The target is the regulatory protein AsnC from Bacteroidota, a member of a family of bacterial transcription regulators. The sequence used here may cover just one domain.

Target sequence: MIFIVNKLITFGLLLKIYKNYFKMSVLDDELDFQILTLLQKDGRMSFTEISKEINVAVSTIRHRYINLVEDGTLKIIGRIDPNKIGFNAYASILISVKPKTFMNSIFEQLAKLPEISFLASVSGDFDIEANVMCRGMEHLNELIGDKIHVLEGVFDTKTNMYMKIYKFAQPDLELAKLSSKQNE

The site is mostly helical. It follows a largely hydrophobic stretch from target M1 to M24, then takes in the acidic D28, D29 and D32, a polar patch around H63 and R64, and the terminal E184. The binder is a 63-residue minibinder that meets it with two helices.

Starting binder: SRELRKELRESFTKALNEFDEIKDLVDNIEESGVTEAELERMLEVLERDFAAFLEIYEEYENQ

Modelled complex:
Amino acid sequence: MIFIVNKLITFGLLLKIYKNYFKMSVLDDELDFQILTLLQKDGRMSFTEISKEINVAVSTIRHRYINLVEDGTLKIIGRIDPNKIGFNAYASILISVKPKTFMNSIFEQLAKLPEISFLASVSGDFDIEANVMCRGMEHLNELIGDKIHVLEGVFDTKTNMYMKIYKFAQPDLELAKLSSKQNE
Amino acid sequence: SRELRKELRESFTKALNEFDEIKDLVDNIEESGVTEAELERMLEVLERDFAAFLEIYEEYENQ
Repeated sequence: MIFIVNKLITFGLLLKIYKNYFKMSVLDDELDFQILTLLQKDGRMSFTEISKEINVAVSTIRHRYINLVEDGTLKIIGRIDPNKIGFNAYASILISVKPKTFMNSIFEQLAKLPEISFLASVSGDFDIEANVMCRGMEHLNELIGDKIHVLEGVFDTKTNMYMKIYKFAQPDLELAKLSSKQNE
Repeated sequence: SRELRKELRESFTKALNEFDEIKDLVDNIEESGVTEAELERMLEVLERDFAAFLEIYEEYENQ
């Protein structure tokens, strides 16, 4: 038994290393795909419920779940509608940077702002997009004027207010699977 | 090549599924009723199939 367990540990580590090294898609594994699909629809679904749904042992489901969480593929969170909790100014702020050497410093400072829920470099006429959730227009104006425009290298900003949100969705796993098959 | 990448994925998935089966049996050893001899035979299959994966992987790396 000790010899078997030691071999299992060795193979577990090797399989994890090679999976990460050649970037095998998790969607190529049917079991992982099924687990992700169920948990995407209901993140509270228990391992016992998943086991019954796909007819796989509970311990196998638990092992796969742990691996998916540890490698960053899956994160179970509660998603809150910002309008329902008092965030009445939800906006996209586009930021242009001059000179571009300030990009990293600006990203570091913006990443610390609690109002920012999404932060990315973008192509086109602007360099940075920040999605922000503010309590109202006064808060939004203070954020732009007092915390964004004051950053060295920020040249211009453009604010697009979100008037109404019609869709707020997670990645479509079926669409991602189709793309993986086309790459074969 | 696309064909080699497909072979790589298939061989890896085969080994991973074999590992998961053995892991499940070991984690539930009292309920499964599996013997050490049976587990050893399953490990031999896993060793063989993992070696086959490594051969494909080495070929893929040398492209």

All structures and outcomes here come from computation, not from experiment. Each candidate makes a few swaps in the baseline, the best binder so far, and is compared with it.

What happens with T to I at position 13 and A to S at position 15, both in the binder's first helix?

Prediction: computed binding holds level, and the baseline stays. Isoleucine rests against target M24, which threonine only grazed, while position 15 remains at the fringe of target L15. Elsewhere, binder Y57 loses touch with target F22.

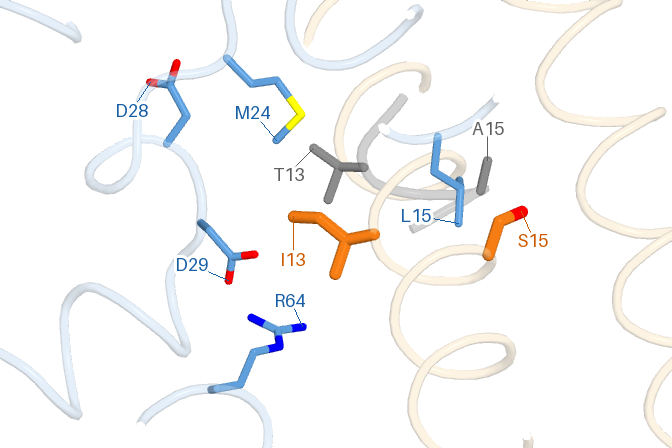
T to I at position 13 and A to S at position 15 near target L15, M24 and D29, with old side chains gray, new ones orange and target residues blue. The close-ups each come from a single predicted structure, whose polar contacts are dashed; a bond that most other predictions lack is treated as absent in the text.

How about F to N at position 19 and E to H at position 36?

Prediction: the modelled interface deteriorates. Binder F19 lay across target L8, F11, G12 and L15, and binder E36, in the second helix, hydrogen-bonded to the backbone of target M1. The candidate cannot be placed reliably, but small, polar asparagine is plausibly a poor cover for that hydrophobic patch.

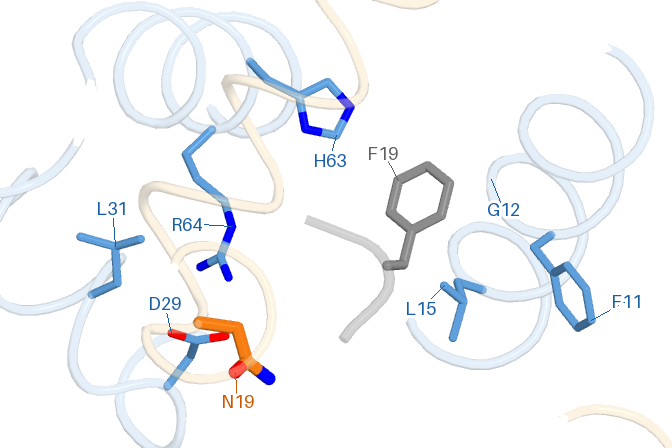
F to N at position 19, overlaid on the baseline pose, with target F11, G12 and L15.

What follows from D to L at position 20 and E to S at position 47?

Prediction: binding is expected to be about the same, so neither swap is kept. Binder D20 formed a salt bridge with target R64, and binder E47 one with target K7. Neither bridge looks essential, though the new pose is too uncertain to show what replaces them.

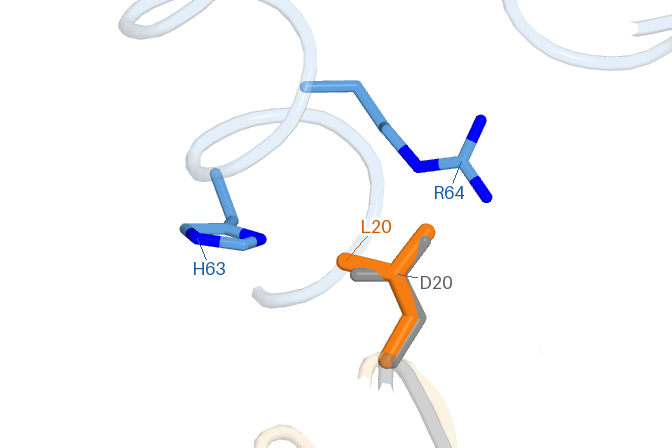
D to L at position 20, overlaid on the baseline pose, with target H63 and R64.

Does anything change with I to V at position 22 and E to A at position 40?

Prediction: computed binding barely moves, and the baseline stands. Valine still reaches target L8, while alanine gives up most of glutamate's contact with target I4. Both positions seem to tolerate trimming.

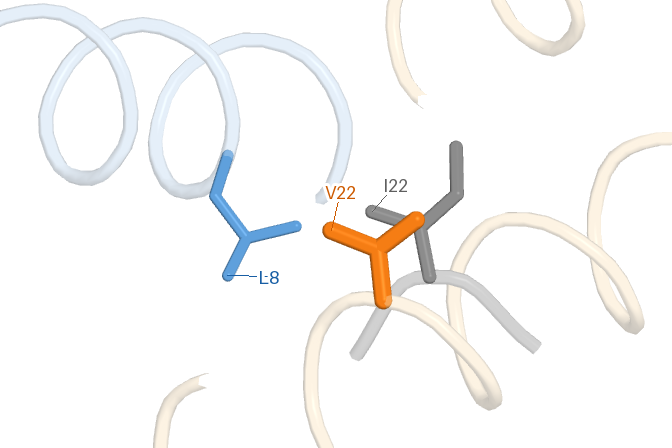
I to V at position 22, beside target L8.

What of F to E at position 50, F to P at position 53 and L to D at position 54?

Prediction: this candidate is expected to be a weaker binder. The original second-helix residues together covered target F11, L14, L15, Y18 and F22. No dependable pose emerges, but charges facing a greasy surface and a helix-breaking proline could each contribute.

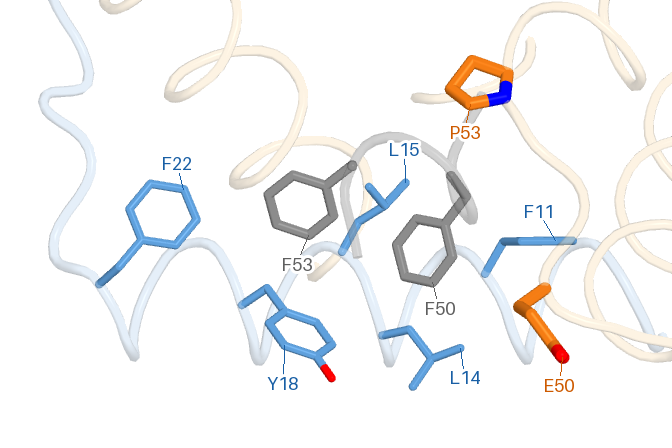
F to E at position 50 and F to P at position 53, overlaid on the baseline pose, with target F11, L14, L15, Y18 and F22.

How does the binder fare with R to I at position 9 and Y to F at position 57?

Prediction: the pair is predicted to boost binding, and both swaps enter the baseline. Isoleucine touches target D28 but forfeits arginine's salt bridges to target D28 and E184. Phenylalanine keeps the contacts with target Y18 and Y21, and binder R5 gains a hydrogen bond to the backbone of target F22. That bond may help, but the contacts do not clearly explain the gain.

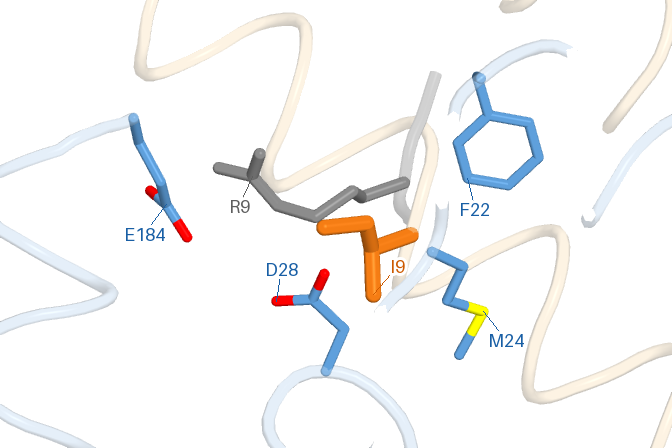
R to I at position 9, with target F22, M24, D28 and E184.

What about R to P at position 2 and E to A at position 61, near the binder's two ends?

Prediction: the modelled interface is essentially unchanged, so the baseline remains. Binder R2 leaned on target E184, and binder E61 hydrogen-bonded to target Y21. Neither replacement keeps a lasting contact, which suggests these outer interactions add little.

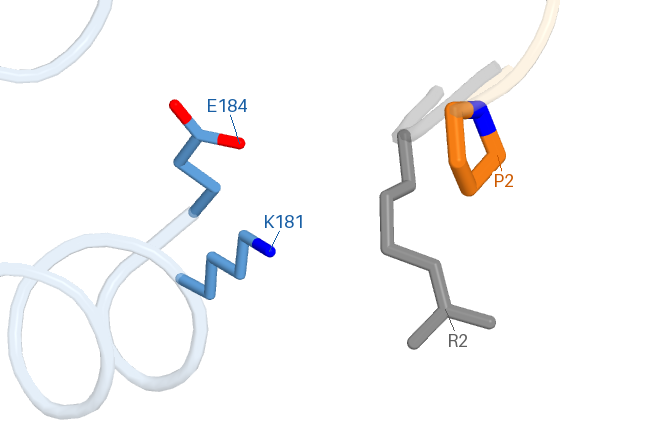
R to P at position 2, with target K181 and E184.

Where do D to S at position 20 and L to N at position 54 lead?

Prediction: computed binding goes down. Serine loses the salt bridge to target R64 and only brushes target H63 and N67, while asparagine hardly reaches target Y18, against which leucine sat. Since replacing binder D20 was tolerated earlier, the lost hydrophobic contact is a reasonable suspect, though the two effects are not separated.

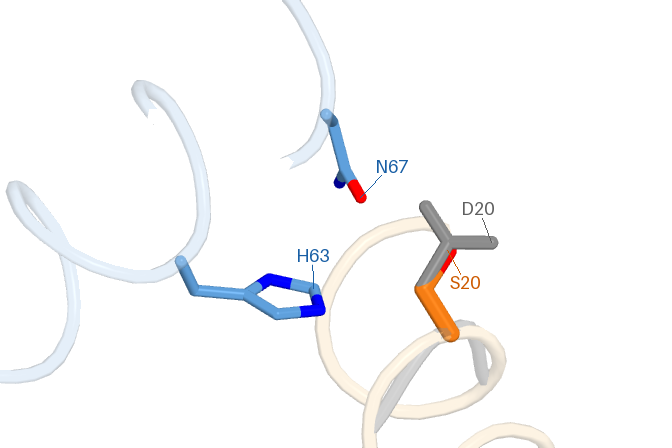
D to S at position 20 near target H63 and N67, with the old binder overlaid on the new pose.

And D to W at position 20 with L to E at position 43?

Prediction: the modelled interface deteriorates sharply. Binder D20 contacted target T60 and R64, and binder L43 nestled against target I4 and K7. The new placement is uncertain: tryptophan may be too bulky, or glutamate may bring an unwelcome charge next to target I4.

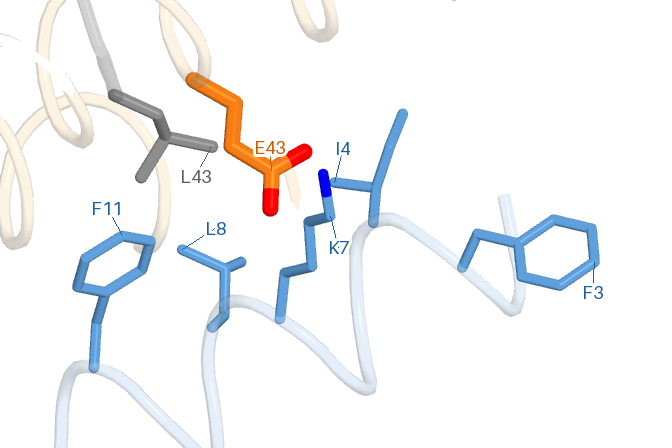
L to E at position 43, with target F3, I4, K7, L8 and F11.

What is the effect of R to A at position 5, L to I at position 46 and F to M at position 50?

Prediction: this is expected to be a much weaker binder, with no trustworthy pose. Alanine cannot reproduce binder R5's bonds to target D28 and the F22 backbone. Binder L46 and F50 both met target F11, with the phenylalanine also spanning target L14, L15 and Y18. Their replacements remain hydrophobic, so shape may matter as well as the lost charge.

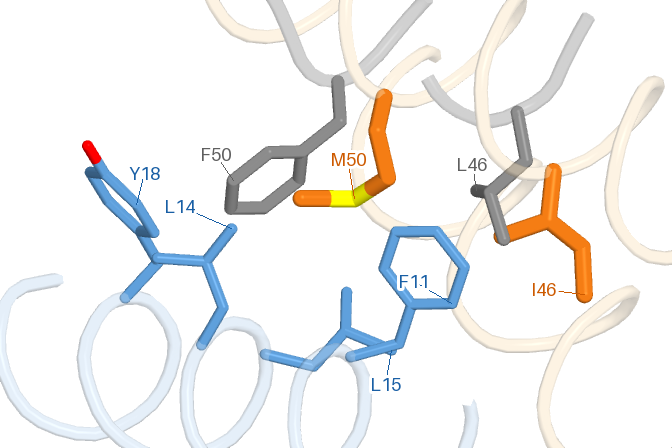
F to M at position 50 and L to I at position 46, with target F11, L14, L15 and Y18.

Consider K to Y at position 6, L to E at position 16 and E to I at position 36: what results?

Prediction: computed binding stays about even, and none is adopted. Position 6 remains clear of the target. Glutamate at 16 pairs with target K19 but sits near the like-charged target D29, effects that may cancel. Isoleucine at 36 still touches target M1 and I4, without the hydrogen bond.

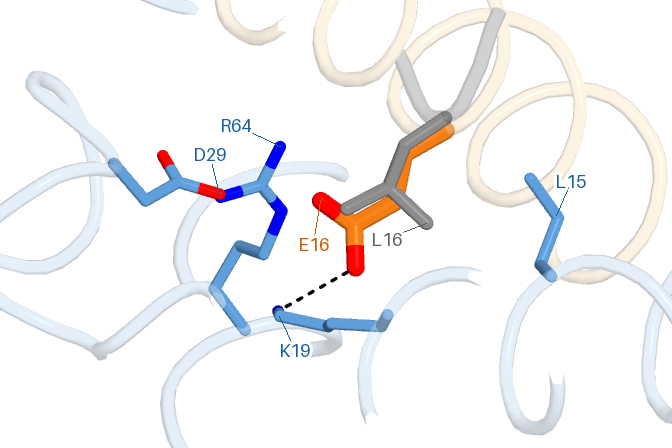
L to E at position 16, with target L15, K19, D29 and R64.

What comes of R to K at position 2 and E to S at position 47?

Prediction: expected binding is much as before, leaving the baseline in place. Lysine keeps the contact with target E184 and adds a hydrogen bond to its backbone. Serine drops the salt bridge to target K7 and most contact with target F11, a second sign that binder E47 is dispensable.

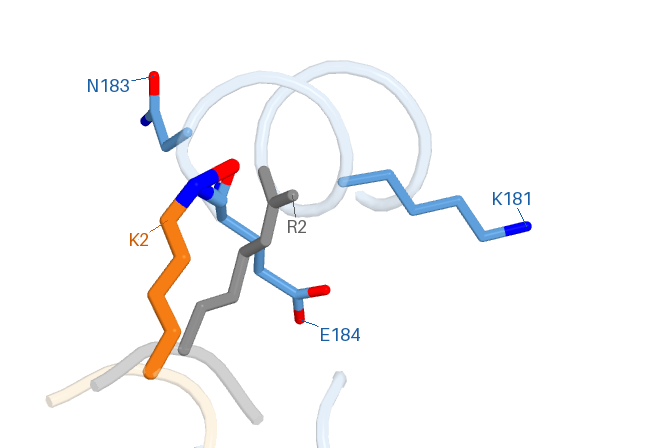
R to K at position 2, with target K181, N183 and E184.

How do V to L at position 26, L to K at position 39 and L to I at position 43 play out?

Prediction: they are predicted to diminish binding greatly. The original residues enclosed the start of the target's helix, touching M1, I4, K7 and L8. Without a reliable pose the cause is open, but an added charge and two reshaped side chains could upset a close hydrophobic fit.

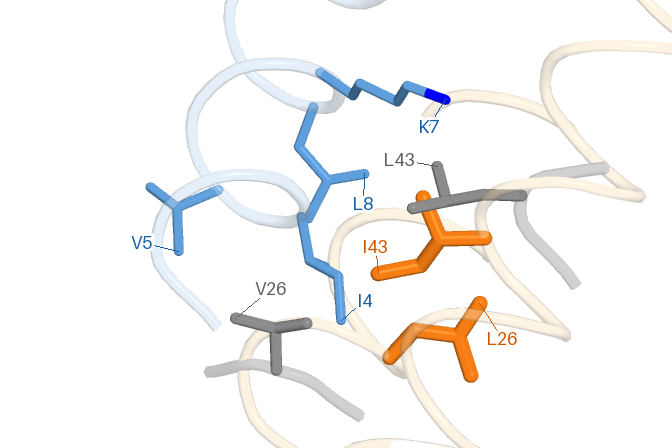
V to L at position 26 and L to I at position 43, overlaid on the baseline pose, with target I4, V5, K7 and L8.

What happens with T to I at position 13, F to Y at position 19 and D to L at position 20?

Prediction: the modelled interface improves, and all three join the baseline. Isoleucine settles against target M24 and D29. Tyrosine preserves the ring's contacts with target L8, F11, G12 and L15, and leucine exchanges the salt bridge with target R64 for contact with target H63. Binder D24 also gains a salt bridge to target R62, and binder R5 a hydrogen bond to the target K23 backbone. The swaps at 13 and 20 each appeared in neutral candidates earlier, so the gain may come from tyrosine or from the combination.

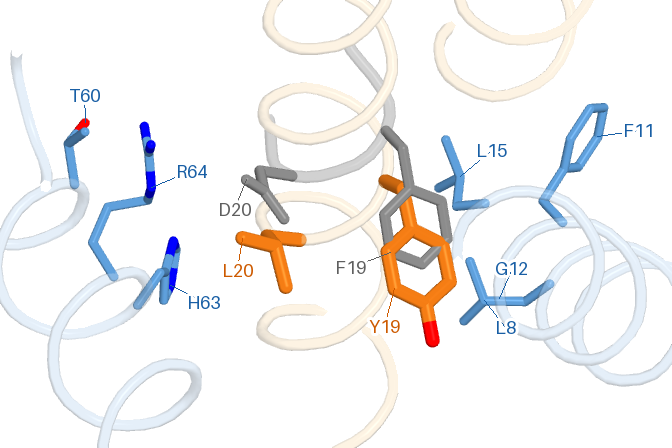
F to Y at position 19 and D to L at position 20, with target L8, F11, G12, L15, H63 and R64.

What about F to M at position 12 and L to I at position 46?

Prediction: computed binding goes down steeply. Methionine still meets target K19, F22 and M24 but trades target L15 for Y18, and isoleucine still touches target F11. Further off, binder R5 loses its bonds to target K23 and D28, and binder Y19 loses target F11. Modest changes in shape thus appear to unsettle the wider interface.

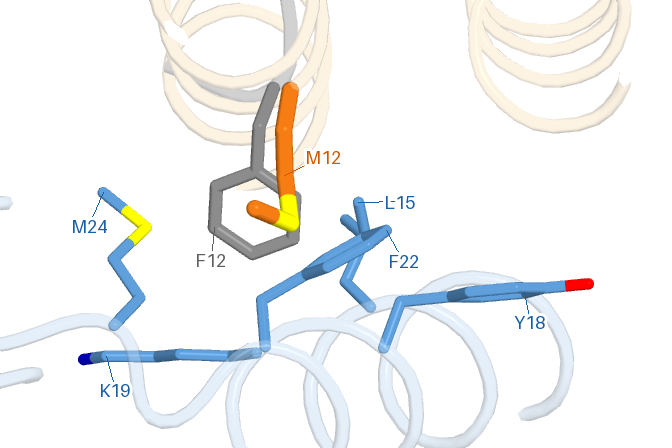
F to M at position 12, with target L15, Y18, K19, F22 and M24.

How does the binder respond to L to K at position 16 and N to D at position 17?

Prediction: it is expected to be a stronger binder, and both swaps are carried forward. Where leucine only skimmed target L15, lysine forms salt bridges with target D29 and D32, although it also lies close to the positive target R64. Aspartate turns asparagine's hydrogen bond with target R64 into a salt bridge. The two charges probably work well together on this mixed patch.

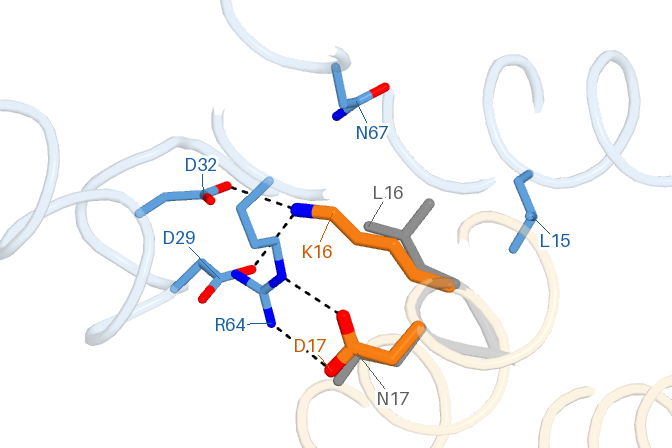
L to K at position 16 and N to D at position 17, with target D29, D32 and R64.

What follows from L to I at position 8, F to V at position 12 and Y to I at position 19?

Prediction: the swaps are predicted to diminish binding. Position 8 keeps its contact with target F22, but valine at 12 no longer reaches that residue, and isoleucine at 19 loses target G12 and L15. Binder R5 again lets go of target K23 and D28. Smaller, branched side chains seem unable to cover what the rings did.

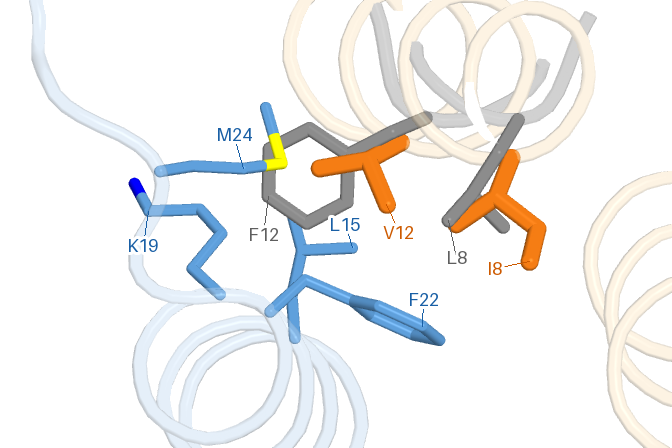
F to V at position 12 and L to I at position 8, with target L15, K19, F22 and M24.

The best design overall is the baseline with I9, I13, K16, D17, Y19, L20 and F57. It is predicted to bind far better than the starting binder, and its interface is modelled with confidence.

Final binder: SRELRKELIESFIKAKDEYLEIKDLVDNIEESGVTEAELERMLEVLERDFAAFLEIFEEYENQ

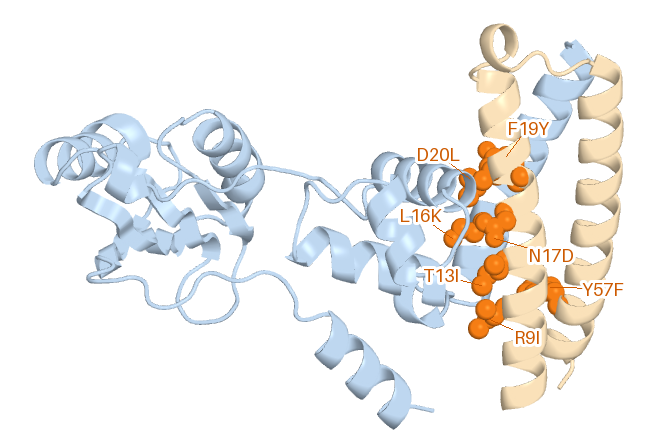
The whole final complex, with the target pale blue, the binder pale orange and side chains that differ from the start as orange spheres.

The predictions favor a binder that covers the target's hydrophobic stretch with closely fitting side chains. That means aromatic rings at binder positions 12, 19, 50, 53 and 57, over the surface from target L8 to M24, supported by V26 and leucines at 39, 43, 46 and 54. Around this core, they favor binder R5 facing target D28, K16 facing target D29 and D32, and D17 facing target R64, with isoleucines at 9 and 13 and leucine at 20. Binder positions 2, 6, 40, 47 and 61 appear forgiving.

Because the swaps came in groups, these preferences are inferences. The predictions argue against polar or charged residues in the hydrophobic core, proline within the second helix, and removing the rings at 12, 19 or 50. Even leucine to isoleucine deserves caution at 43 and 46, since every candidate carrying either swap has much weaker computed binding.